User: The target is a MOSC domain-containing protein from Intrasporangiaceae.

Target sequence: MSAELPPHVTEIRIYPVKGEPGQVLEDVEVEAGGLAGDRRKKAALHLVSVEEDVATHPRANLVVATPTALLEASVGQRLRIGGAEVFVTGKPSGCPGVYADVVAPGSLRVGDVLLAVGAGETAAPTA

Starting minibinder sequence: MLSKDDLSKAHAALFNVIWFISNLPGKKIKEFYEEMMEIFAQEWSDEIVREAYSAIRRFVEEFPQYRKNLEPELETYERLIKKLQ

Folding the sequences together gives this model.
Amino acid sequence: MSAELPPHVTEIRIYPVKGEPGQVLEDVEVEAGGLAGDRRKKAALHLVSVEEDVATHPRANLVVATPTALLEASVGQRLRIGGAEVFVTGKPSGCPGVYADVVAPGSLRVGDVLLAVGAGETAAPTA
Amino acid sequence: MLSKDDLSKAHAALFNVIWFISNLPGKKIKEFYEEMMEIFAQEWSDEIVREAYSAIRRFVEEFPQYRKNLEPELETYERLIKKLQ
């Protein structure tokens, strides 16, 4: 894990059937209602930090290399994740991580960076 | 006095800075991250906007290689600080 990388996706999971094991994907389409192939839930996406994933293994969609406190601070903020954009809507009750709605669909793959977008102009990916 | 909308813009801009620096290497950068997280968590006011701006300015002075990455956030703060004069 390079300390020079911005927060980035380390794992993508979908859970097509309630109560059954999920599937780990290398890439996925982010659709208006969530990840392609994921079952529909109240929240379109569930993100969790690597730290919390190791500790509790929640049924989350995206595992993100970021400090837990920073991910939690993103509630109310927009994040660009690979080709998609999301709005972080809140913290789940009784499990770790944050929920997000999809603002703009797009493709997503393991390794994609998460960029905060907000007060200035839209943040652009950097090389 | 900054409006609620202006305070929200400053809050979001500091979040962008924190997000950018969060995984950068170095003990000193980690110290800036922790300082900025503490500022971010406070109840936002004109005073906190000044405190956040000071932290961002000190960061880019210490690490000028990242100044361009944070120009949008600095511009936001400079615009808001002008309103406080």

Reply: All structures and binding outcomes here are computed predictions, with no measurements behind them.

User: Could W19F+N23G in the binder weaken the interaction with the target?

Reply: Yes, it is predicted to weaken it. In the starting design, our baseline, binder W19 lies against target P7, L70, L79, L114, L115 and A116 and hydrogen-bonds to the L114 backbone. Binder N23 hydrogen-bonds to the backbones of target E4 and L5. The candidate has no reliable modelled placement, so its new contacts are unknown.

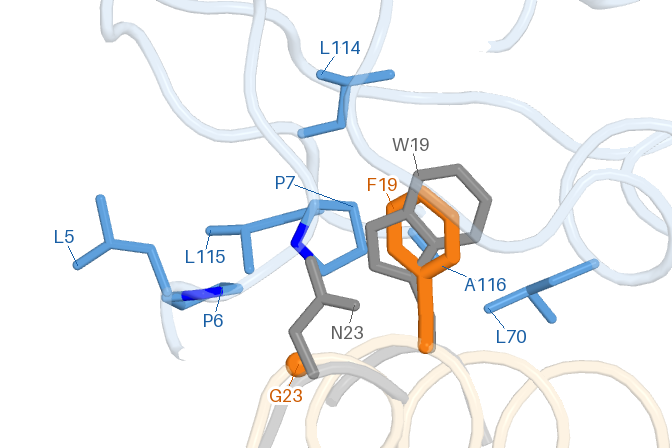
W19F+N23G, with old side chains in gray, new ones in orange, and target residues including L5, P7, L70 and L114 in blue. Each close-up shows one of several predicted models, with close polar atoms joined by dashes; a bond that most other predictions lack is treated as absent in the text.

User: Tell me if W19F alone compromises binding.

Reply: Yes, predicted binding is compromised, and the binder's placement is again uncertain. Phenylalanine is smaller than tryptophan and lacks the ring NH that can bond to target L114, which may be the cost in this sequence.

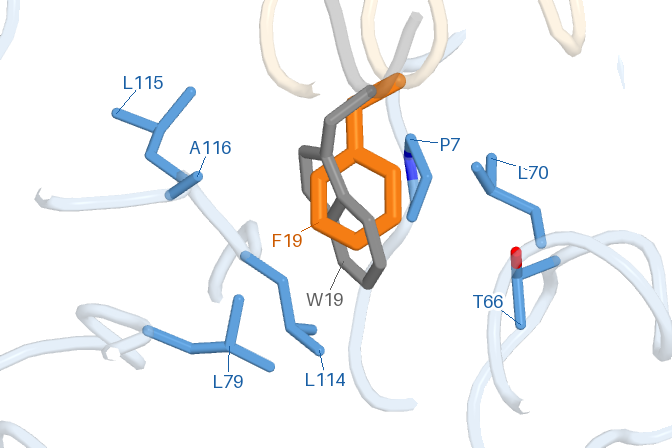
W19F beside target P7, L70, L79, L114 and L115.

User: Describe the binding consequence of P25R+Y33W.

Reply: Decline, by prediction. Binder P25 sits in a loop without lasting target contact, while Y33, on helix 2, only grazes target P67 and L70. The candidate cannot be placed confidently, and these sparse contacts don't explain the loss.

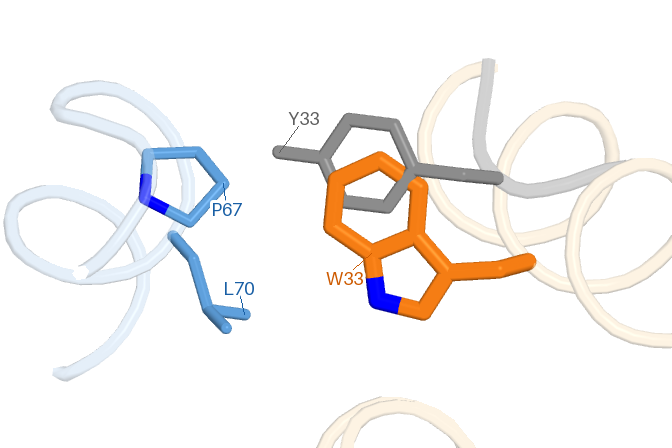
Y33W beside target P67 and L70.

User: Verdict on H11K+W19F?

Reply: Beneficial, with a large predicted gain, so this becomes the baseline. The binder shifts, and its F19 rests on target P7, L70 and L114. Binder S8 gains packing and a hydrogen bond to the backbone of target A119, binder K9 reaches target E121, and binder F15 leaves target Q77.

Since W19F alone fares worse, H11K makes the difference when F19 is present. Yet K11, like H11, only brushes target Q77, so its own contacts don't explain why.

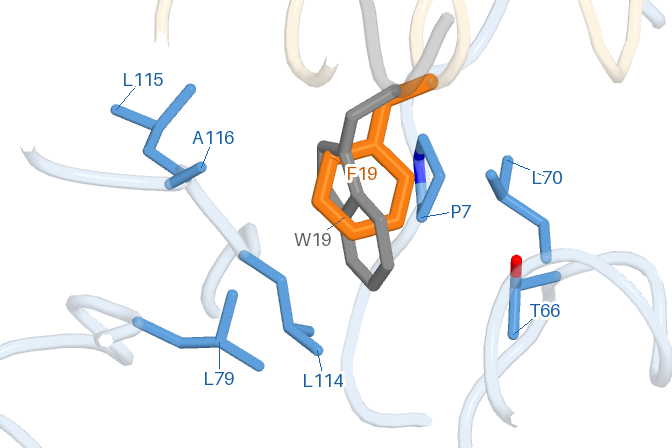
W19F among target P7, L70, L79, L114 and A116.

User: Could F15K+Y33M weaken the interaction?

Reply: Yes, it is expected to weaken it greatly. Binder F15 nestles among target L70, A73, S74 and A116. K15 hydrogen-bonds to S74 and the L70 and A73 backbones, but that probably fails to repay the cost of putting a charge in a largely nonpolar site. Binder M33 also loses tyrosine's light contacts, so either substitution may contribute.

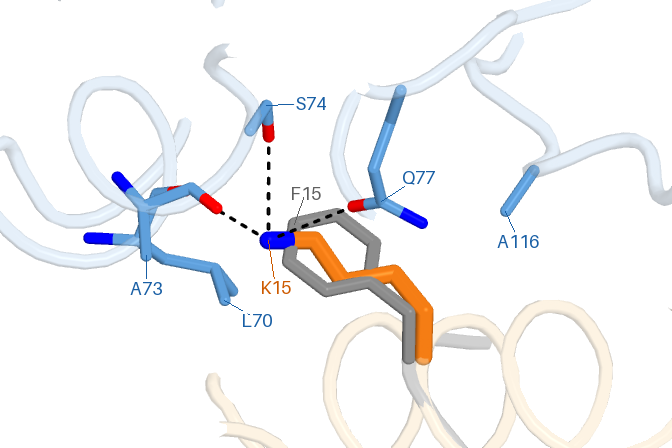
F15K among target L70, A73, S74, Q77 and A116.

User: Tell me if S8N+N16D compromises binding.

Reply: It does, in the prediction. Binder N8 loses serine's hold on target A119. Binder N16 lies against target L115 and A116 and bonds to the A116 backbone, whereas D16 only skims A116, V117 and G118, perhaps because aspartate's side chain cannot donate a hydrogen bond. The binder shifts, gaining contacts at F15 and F19 but losing them at A12 and I18.

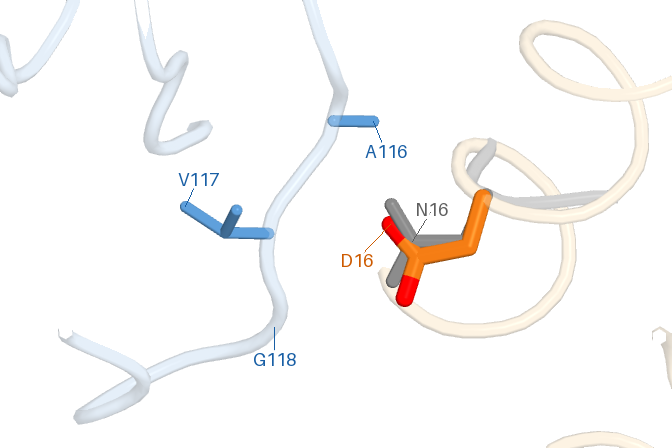
N16D near target A116, V117 and G118, with the old binder overlaid on the new pose.

User: A verdict on the binding consequence of K11A+Y66P?

Reply: Decline is the prediction. Binder A11 loses lysine's faint contact with target Q77, and binder position 66 makes no lasting contact before or after. Proline could disrupt helix 4, but the two effects cannot be separated.

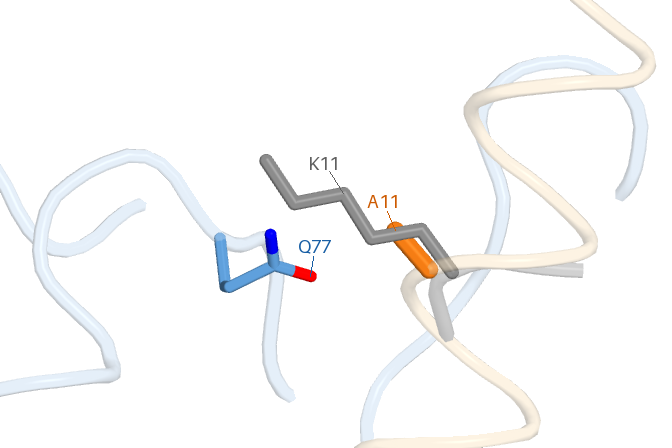
K11A beside target Q77.

User: Verdict on F40L?

Reply: Beneficial for predicted binding, and it joins the baseline. On binder helix 2, F40 leans on target Q77, while L40 just reaches target A73. A smaller nonpolar side chain may fit this edge more easily, though the contacts give no clear reason for the gain.

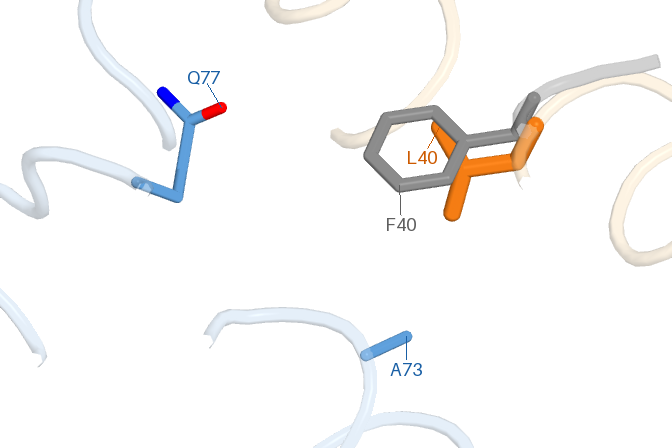
F40L beside target A73 and Q77.

User: Could K9M+F19R weaken the interaction?

Reply: Yes, the modelled interaction is weaker. In this baseline, binder F19 fills a hydrophobic patch of target P7, L70, L79, L114 and L115. R19 bonds to the L114 backbone but packs against only P7 and L115, suggesting that a charged group covers the patch poorly. Binder M9 gains contact with target E121, and binder F15 trades target A73 for Q77 and L79.

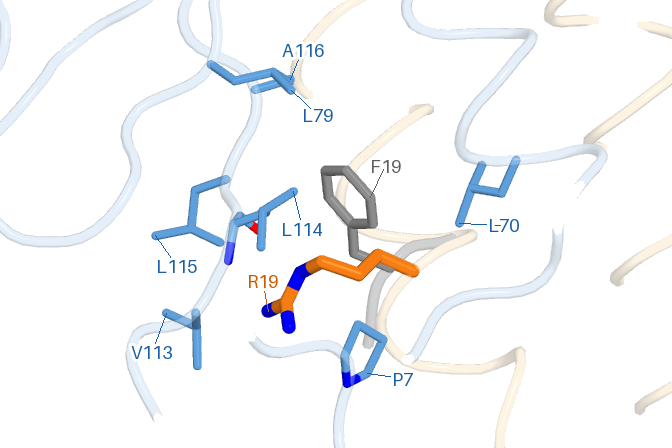
F19R among target P7, L70, L79, L114 and L115.

User: Tell me if F15R compromises binding.

Reply: Yes, predicted binding is severely compromised. Binder R15 bonds to the target A73 backbone and lies along Q77 and A116, but gives up phenylalanine's packing against L70, A73 and S74. This single substitution suggests that nonpolar fit matters more here than an added hydrogen bond.

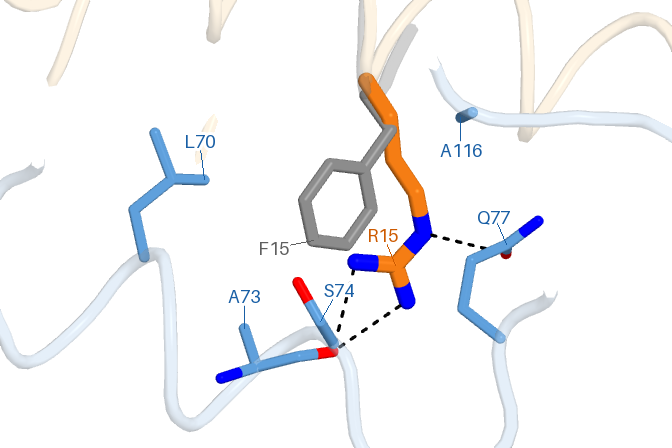
F15R among target L70, A73, S74, Q77 and A116.

User: Sum up the binding consequence of N16L+Y33R.

Reply: A steep predicted decline. The baseline has binder N16 bonded to the target A116 backbone and binder Y33 resting on target P67. Leucine's side chain cannot hydrogen-bond, and arginine brings charge to a nonpolar contact. Either might matter, but the candidate has no dependable pose to check.

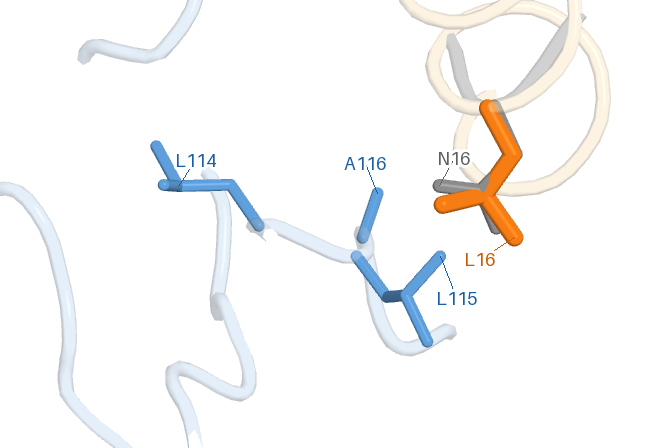
N16L near target L114, L115 and A116, with the candidate overlaid on the earlier design's pose.

User: Verdict on F15M+N16L?

Reply: Strongly detrimental, as computed. The binder loses both the F15 ring and the N16 amide, which each meet target A116, and its placement becomes uncertain. N16L appears in this large loss and the previous one, making it a suspect without isolating it.

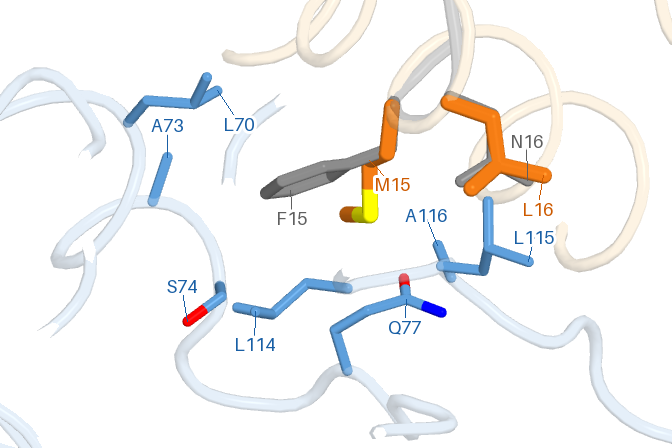
F15M+N16L near target L70, A73, L115 and A116, with the candidate overlaid on the earlier design's pose.

User: Could D5E weaken the interaction?

Reply: Unlikely; predicted binding stays similar, and the baseline keeps D5. Binder D5 rests on target A119, while E5 only brushes A119 and G120. The charge is unchanged, and this peripheral position seems to tolerate the extra length.

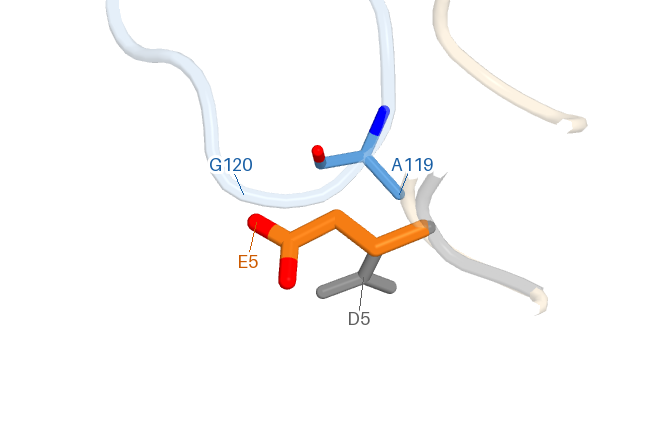
D5E beside target A119 and G120.

User: Tell me if N16I+Y66R compromises binding.

Reply: Yes, binding is expected to suffer. Binder I16 touches target A116 and V117 but lacks asparagine's bond to the A116 backbone. Binder S8 lets go of target A119 and binder A12 of target A116, although the binder's F15 and F19 add contacts. Position 66 still has no lasting contact, so the lost amide is the more plausible cause.

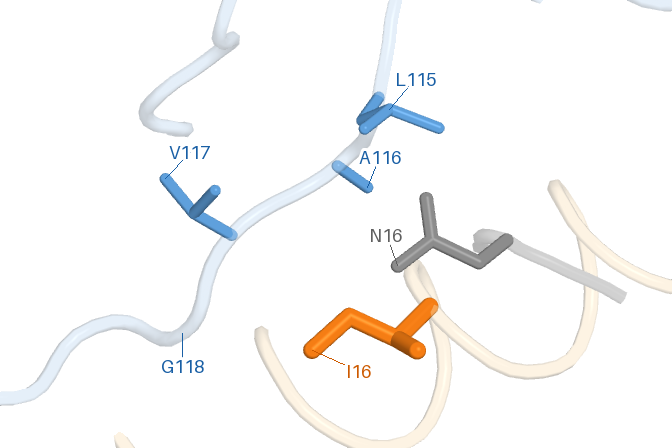
N16I beside target L115, A116, V117 and G118.

User: Briefly, what is the binding consequence of A12W?

Reply: A large predicted decline. Binder A12 tucks its methyl group against target A116 and V117. With tryptophan, no trustworthy pose emerges, probably because there is too little room where helix 1 approaches the target so closely.

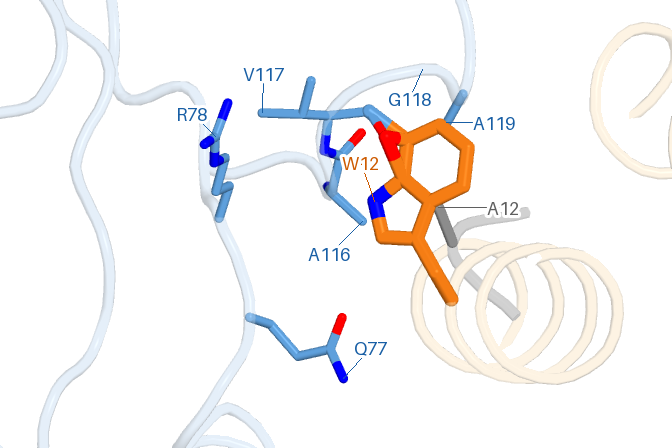
A12W near target Q77, A116, V117 and G118.

User: Verdict on F15Y+Y33L?

Reply: Highly detrimental in the prediction. Tyrosine adds a hydroxyl where binder F15 meets target L70, A73, S74 and A116, and leucine replaces the binder ring lying on target P67. The hydroxyl may be hard to accommodate, but with two substitutions and no reliable placement, the cause stays open.

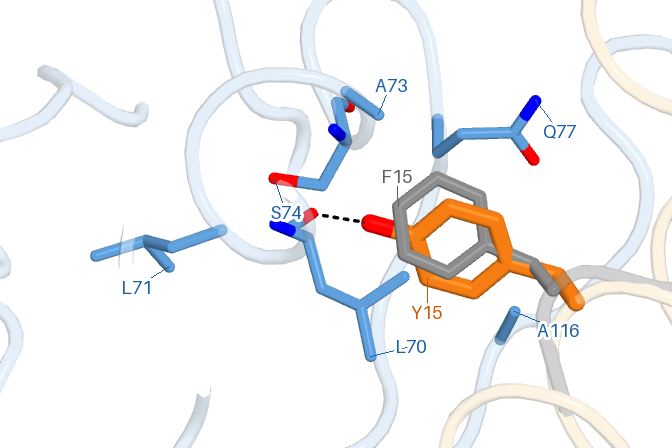
F15Y among target L70, A73, S74, Q77 and A116.

User: Could F15M+N23G weaken the interaction?

Reply: Unlikely; it is predicted to strengthen it, and both substitutions enter the baseline. Binder M15 keeps target A73, S74 and A116 and exchanges L70 for Q77. Binder G23 loses asparagine's bond to the target L5 backbone and only grazes E4 and L5.

Flexible, nonpolar methionine may suit the site, though neither substitution can take sole credit. The result also adds to the suspicion against N16L in F15M+N16L.

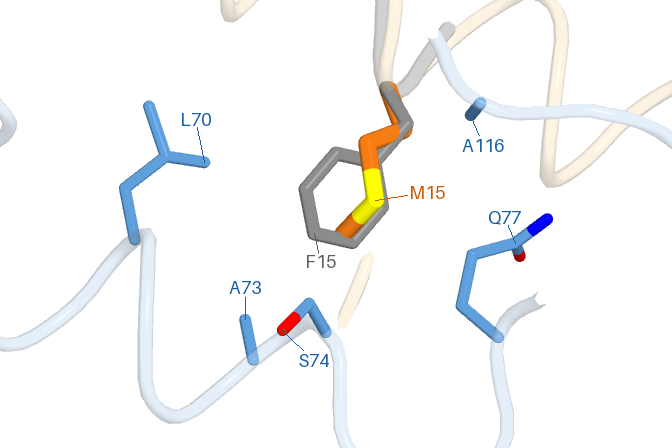
F15M among target L70, A73, S74, Q77 and A116.

User: Tell me if M15L+I18L compromises binding.

Reply: Yes, modelled binding falls sharply. Binder L15 gains target L70 but loses A73, while binder L18 meets target L70 as isoleucine does. Binder F19 also loses target L114 and L115. Both substitutions remain hydrophobic, so altered side-chain shape may be unsettling how helix 1 sits.

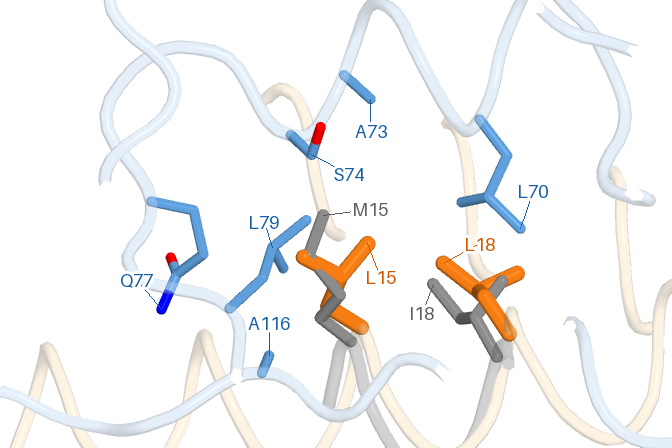
M15L+I18L near target L70, A73, S74, Q77 and A116.

User: Which design is best overall, and what does this target want?

Reply: The best carries H11K+F15M+W19F+N23G+F40L. Its interface is modelled with confidence, and its predicted binding is far better than the starting design's.

Final sequence: MLSKDDLSKAKAALMNVIFFISGLPGKKIKEFYEEMMEILAQEWSDEIVREAYSAIRRFVEEFPQYRKNLEPELETYERLIKKLQ

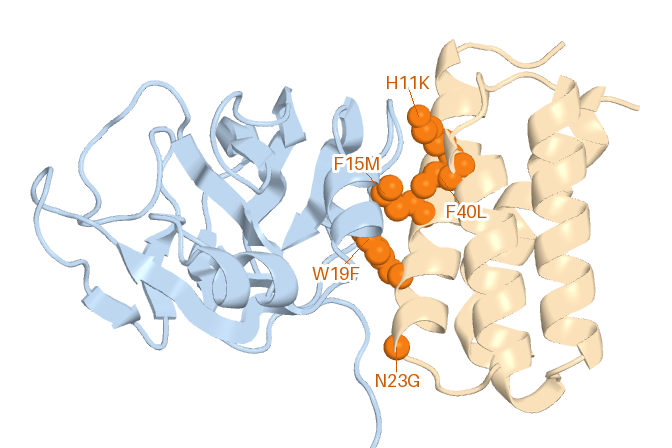
The final complex, with the target in pale blue, the binder in pale orange, and side chains that differ from the start as orange spheres.

The predictions favor an interface carried by binder helix 1. Position 19 suits an aromatic ring against target P7, L70, L79, L114 and L115, with phenylalanine favored when K11 accompanies it. Binder position 15 suits methionine or phenylalanine beside target A73, S74 and A116, and position 12 suits a small side chain against target A116 and V117.

They also favor neutral polar residues that bond to the target backbone: binder S8 to A119, and binder N16 to A116. Around these, binder I18 and M37 cover target L70, binder S22 meets target P67, and binder K9 meets target E121. Leucine is preferred to phenylalanine at binder position 40.

The clearest things to avoid in the binder are arginine at 15 and tryptophan's bulk at 12. Paired substitutions also argue, less directly, against lysine, tyrosine or leucine at 15, arginine at 19, and replacing N16 or Y33. In these predictions, a new hydrogen bond from a charged side chain does not appear to make up for lost nonpolar packing at the center of the interface.